A lysine at the start of a helix stands out at this site, offering a binder both a charged tip and a long aliphatic stem. It belongs to a TIGR04540 family protein from Eubacteriales, and its neighbours mix basic and hydrophobic side chains.

Target sequence: MNILKNPTTVKSLAAQIIKACDSYIGLKMPEKQLKELITYYASQHGEKLFSHNGLNPTIQNRIGKKRSELVNIMLLGFQTKLWG

The starting design is a 93-residue helical minibinder: SLSPAKRARRARRRERQAPRRRAANEENKKNGPIHLALSRSILETQGDKLSDAEKAHTISMANFLYELLTDDSDENITAQDLAEEDADDELDD

Structure prediction before any mutation:
């Protein structure tokens, strides 16, 4: 699966998250790999992934509620205090 | 702005996308039980070795997979759907 590590826009980040989540759900990507990718996005692209109160609503709307919940599960234990 | 051609193109896109979204949902239904069984096996065979955080994670995944298995909605946008929406947004501006 060709997934960009450093998307430059919120729209592109959402598309990568869809690809990654769907690959995991389809049994083509192990859970550890999905968690590592989502954690990387949180640490390196937090300004795109998060808003004031959690996941960026634009991301949530674009990827859907099921994938948004999966992303939140992957971020359990991630050490973020405030996100922007 | 919203021209009649742009509105018509968006409506045709939604009609094309509906079967694709249903197919994606059916694929999730095939994979959901396998994910659920894997999560239960981890809890049953390795539960004594797991930290509280690892157990909470496994339970959260099991709940997520149960919802995936039982959800029959057409809300599962695909990467293709999203790319088509973005292309349409750029086409008539």

All structures and outcomes here are computed, so real binding may differ. Each mutant is made from, and compared with, the best design so far, called the incumbent. Changes are always in the binder.

H57V, in helix 2, is predicted to leave binding about the same. The histidine rests against target E31 and hydrogen bonds to it, whereas valine makes no lasting contact. Binder N31 gains a hydrogen bond to the backbone of target I25, so the lost bond may be dispensable or offset. H57 stays.

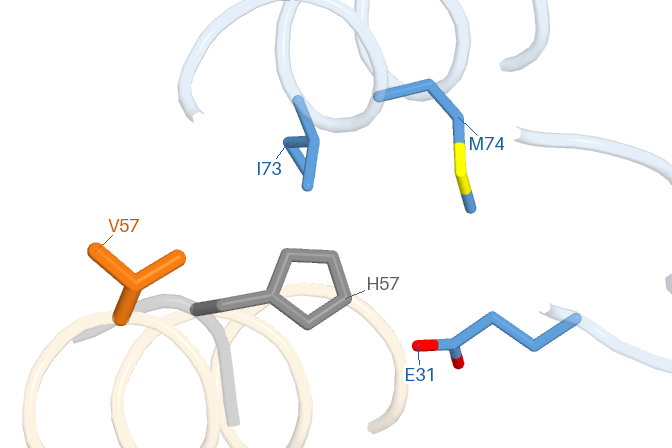
H57V beside target E31, I73 and M74, with the old side chain in gray, the new one in orange and target residues in blue. The close-ups each come from a single predicted structure, whose polar contacts are dashed; the text follows the consensus of the predictions, so the two can differ.

The H35D/F64Y mutant is far less likely to bind, by the model, and has no reliable placement on the target. In the incumbent, H35 of helix 1 hydrogen bonds to the backbone of target Y24 and I25, while F64 of helix 2 lies against target E69, L70 and I73. Aspartate lacks histidine's ring and hydrogen bond donor, and tyrosine brings a hydroxyl to a largely nonpolar contact. Either could be responsible.

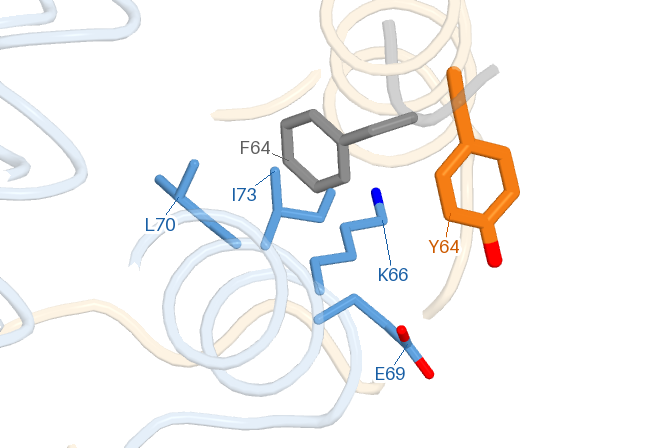
F64Y with target K66, E69, L70 and I73.

I34F/T78I is expected to reduce affinity sharply. Binder I34, in helix 1, leans on target L27, and T78, in the loop before helix 3, only grazes target I18 and R67. A bulky ring may fit poorly, or the loop may miss threonine's hydroxyl, but the modelled complex is too uncertain to tell.

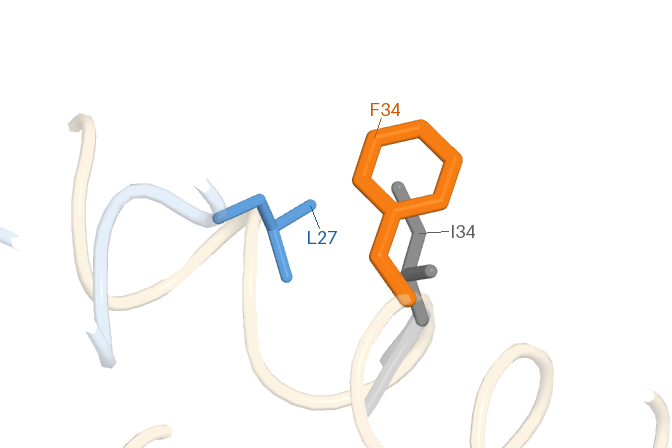
I34F next to target L27.

H57Y/I77D is predicted to impair binding, again without a dependable structure. It replaces the histidine that bonds to target E31 and puts a charge where binder I77 meets the hydrophobic target I63. Since valine is tolerated at position 57, tyrosine's bulk or the new aspartate seems a likelier cause than the loss of histidine.

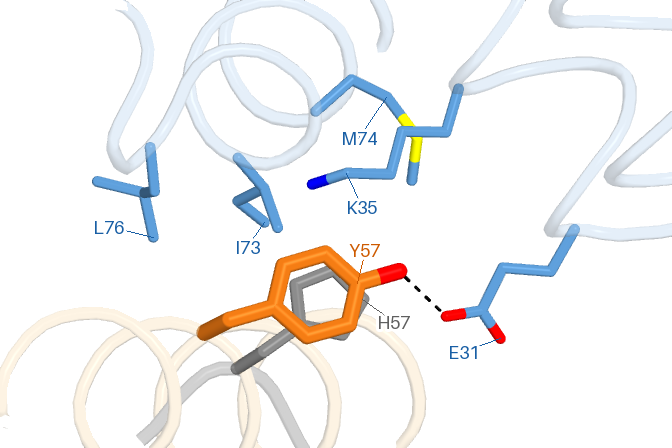
H57Y among target E31, K35, I73, M74 and L76.

With the loop changes E75W/I77D, the design is about as likely to bind as before, by the model. The binder shifts, and D77 gives up the contact with target I63 and the backbone hydrogen bond to target R67. Where E75 has no steady partner, W75 lies against target C21, I25, K66 and R67, hydrogen bonding to target D22 and, through backbone, to R67. Gains and losses plausibly cancel, and the starting design remains the incumbent.

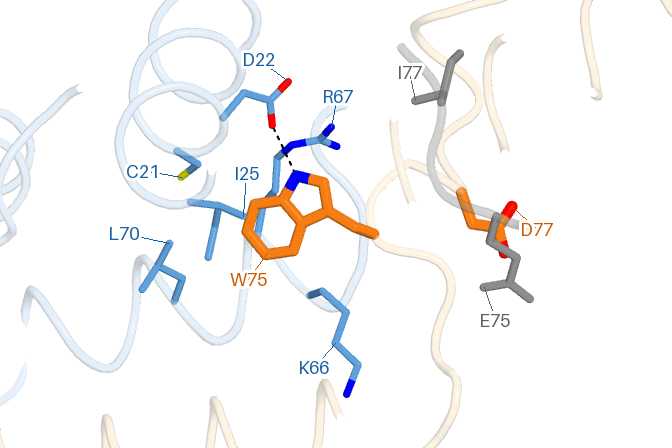
E75W/I77D with target C21, D22, I25, K66, R67 and L70, the old binder superimposed on the new pose.

D74E/A79L is expected to enhance affinity and becomes the incumbent. In helix 3, A79 scarcely reaches target I18 and K19, whereas leucine settles against both and against target A15. Binder L82 also trades target A15 for I18. Loop position 74 has no steady contact before or after, so better filling of this nonpolar patch is the likelier explanation, although neither change is tested alone.

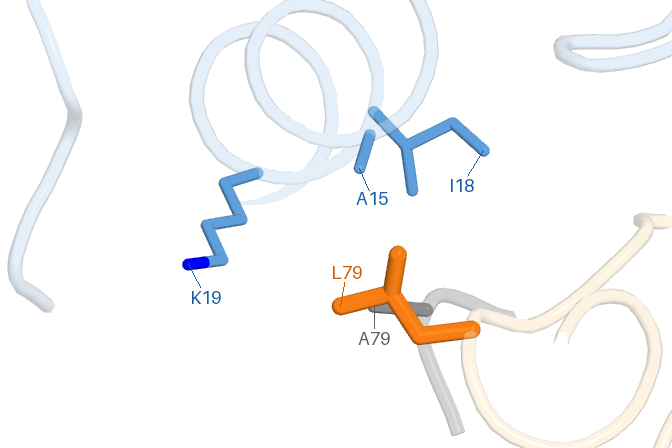
A79L with target A15, I18 and K19.

For L68H/E74N, the prediction is impaired binding. Histidine at the end of helix 2 keeps leucine's contact with target K66 and adds a backbone hydrogen bond, while position 74 stays unengaged and binder L82 loses target I18. Leucine may suit the lysine's stem better, or removing a negative charge near this basic region may be costly.

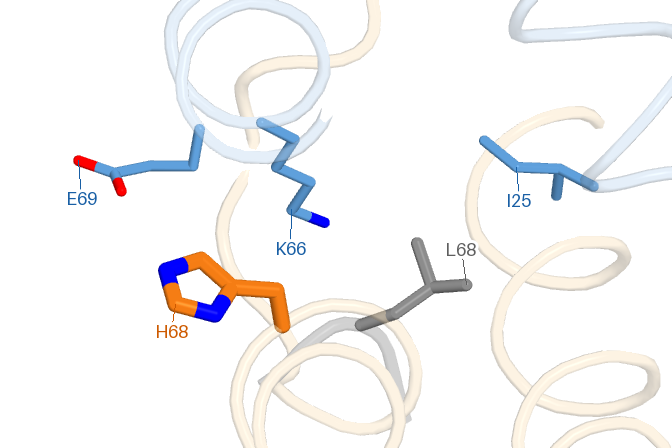
L68H near target I25, K66 and E69.

N31M/H35L makes the design much less likely to bind, by the model, and no trustworthy complex emerges. In the incumbent, N31 hydrogen bonds to the backbone of target I25, and H35 to that of target Y24 and I25. Neither hydrophobic replacement can reproduce those side-chain bonds. Both mutants lacking H35 fare very poorly, which suggests an anchoring role, though each carries a second change.

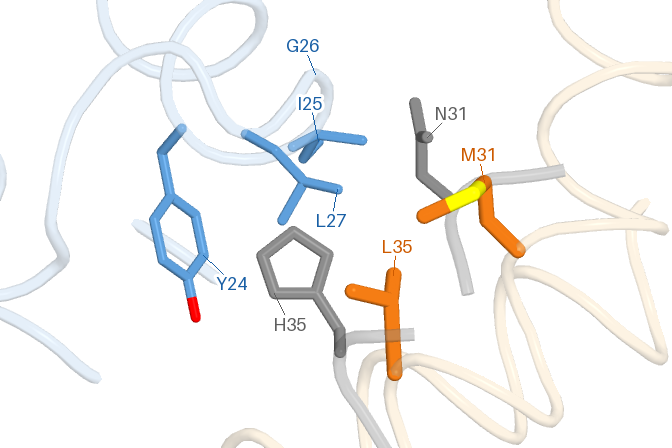
N31M/H35L laid onto the earlier design's pose, with target Y24, I25, G26 and L27.

S60L, in helix 2, has no appreciable effect on expected affinity and is not kept. Serine already touches target I73, and leucine extends the contact to target L76. Binder E67 also comes close to target E69, and repulsion between them may offset the extra packing.

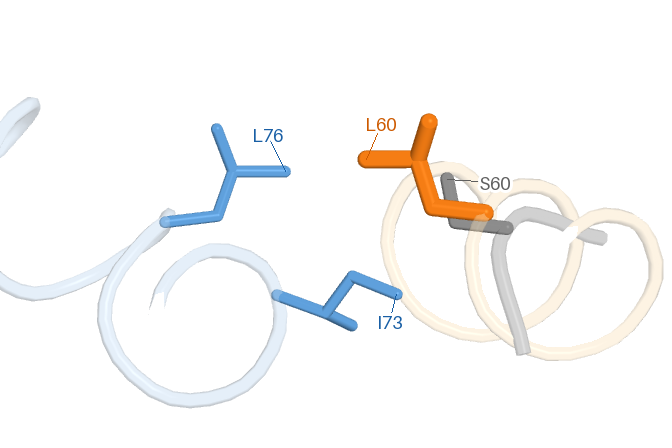
S60L alongside target I73 and L76.

I34R is predicted to improve binding greatly and is carried forward. Arginine rests on target L27, as isoleucine does. Elsewhere, binder D86 gains contact with target K11, binder N31 exchanges its hydrogen bond to target I25 for packing, and binder M61 loses target L70 and M74. These contacts do not explain so large a gain. Possibly a flexible stem with a water-friendly tip suits the position better than a wholly nonpolar side chain.

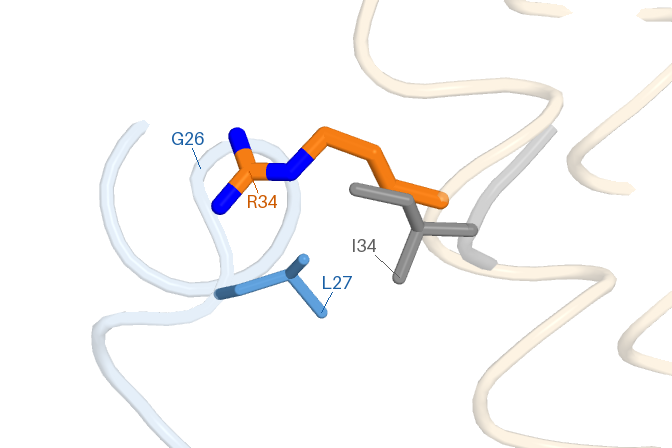
I34R with target G26 and L27.

R34H is expected to reduce affinity. Histidine still touches target L27, so that contact alone cannot account for the preference. Arginine's greater reach or dependable positive charge may be what matters.

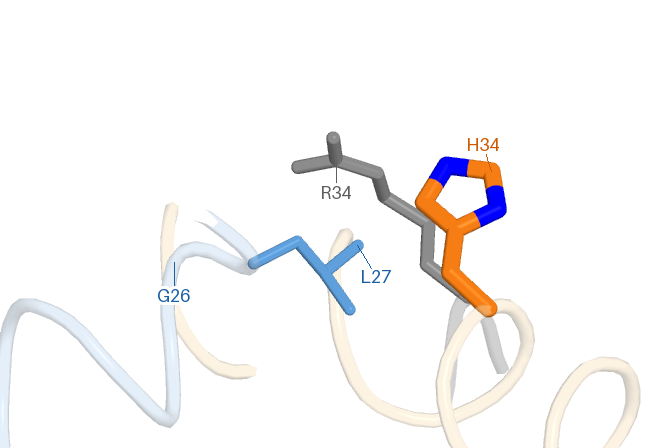
R34H beside target G26 and L27.

By the model, Q17R/R34I is far less likely to bind. Position 17, in helix 1, has no steady target contact with either side chain, and isoleucine keeps the contact with target L27. The loss mirrors the gain from I34R alone, which points to the reversion. Net charge is unchanged, so the arginine's location appears important.

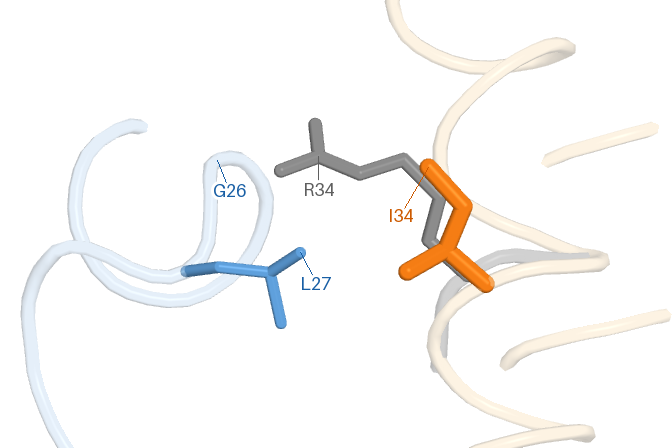
R34I next to target G26 and L27.

N76W/D89E is predicted to improve binding, and both changes enter the incumbent. In the loop, N76 merely brushes target K66, whereas tryptophan spreads across target I25, K66 and R67. Its broad ring is well suited to an isoleucine and the stems of basic residues. Binder D71 and E74 gain contacts with target K66, while binder N25 loses its hydrogen bond there. E89, in helix 3, only skims target K11, so tryptophan probably contributes more, though it is not isolated.

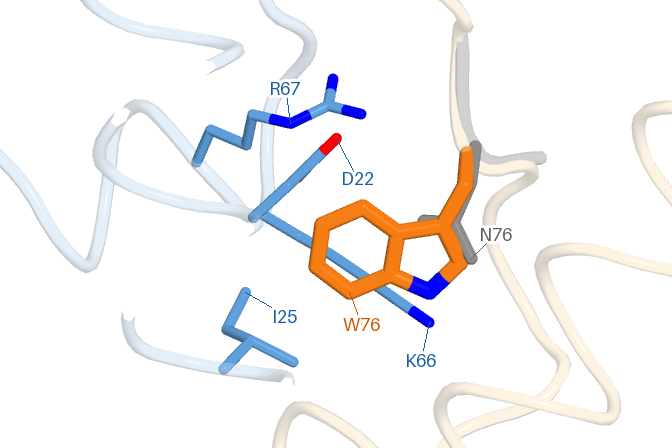
N76W with target D22, I25, K66 and R67.

A large reduction in affinity is expected from R34M/L79D. Methionine preserves the contact with target L27 but has no charge. Aspartate abandons leucine's packing against target A15, I18 and K19, retaining just a glancing touch on I18. Both changes remove residues introduced in earlier improvements, and their shares of the loss cannot be separated.

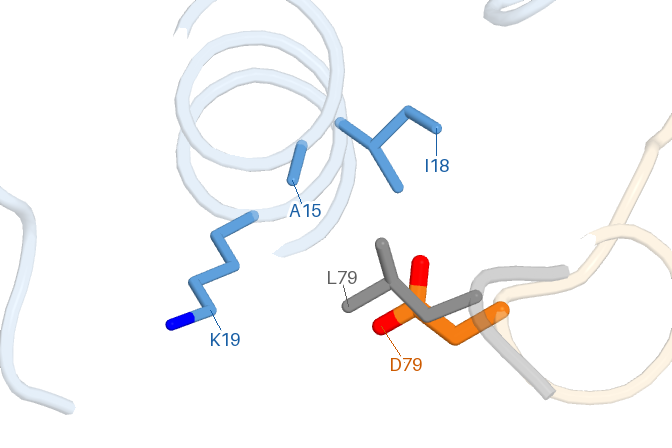
L79D near target A15, I18 and K19.

D71Y/D86W is predicted to impair binding. Tyrosine in the loop loses the packing and backbone hydrogen bond that D71 makes with target K66. Tryptophan in helix 3 touches target K11 and R62 but cannot form the salt bridges that D86 makes to both. Binder D72 takes over at target K66 and binder E89 pairs with target R62, apparently without making up for the two lost carboxylates.

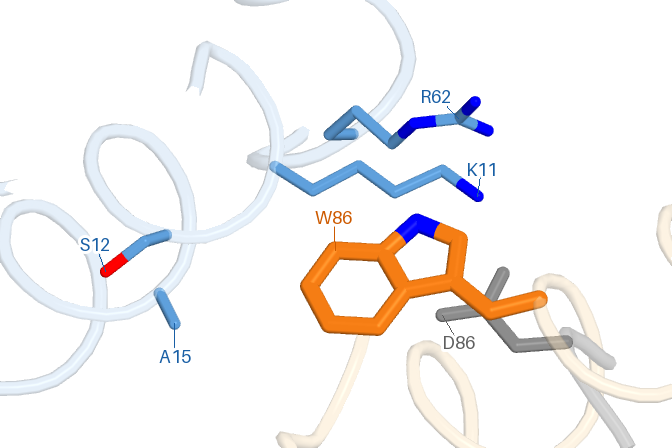
D86W among target K11, S12, A15 and R62.

E89Q leaves expected affinity essentially unchanged, so the incumbent stands. Glutamate's faint contact with target K11 disappears with glutamine, suggesting that this charge matters little. That fits the view that W76 is the useful half of N76W/D89E.

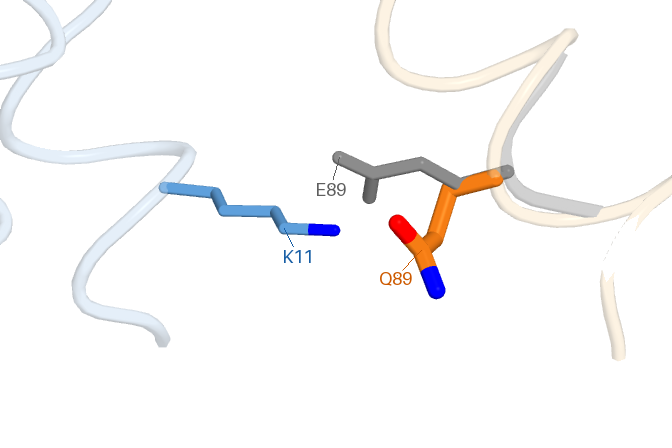
E89Q with target K11.

The best design of the series carries I34R/D74E/N76W/A79L/D89E. By the model, it is far more likely to bind than the start, and its interface is predicted with confidence.

Final sequence: SLSPAKRARRARRRERQAPRRRAANEENKKNGPRHLALSRSILETQGDKLSDAEKAHTISMANFLYELLTDDSEEWITLQDLAEEDADEELDD

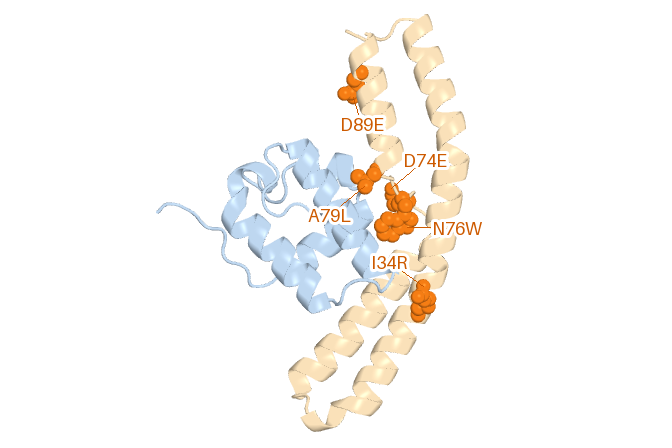
The final complex, with the target in pale blue, the binder in pale orange and side chains that differ from the start as orange spheres.

The predictions favor arginine at binder position 34, beside target L27, which is the clearest preference shown by single changes. Paired changes support leucine at 79 against target A15, I18 and K19, and tryptophan at 76 across target I25, K66 and R67. With the same caution, they favor keeping the binder's H35 for hydrogen bonds to the target backbone, F64 and L68 for nonpolar packing, and D71 and D86 as acidic partners for the target's K66, K11 and R62. Binder positions 57, 60 and 89 have some latitude, accepting valine, leucine and glutamine respectively. The predictions argue against isoleucine or histidine at 34 and, less directly, against replacing H35, placing aspartate at 79, or trading the interface aspartates for aromatic rings.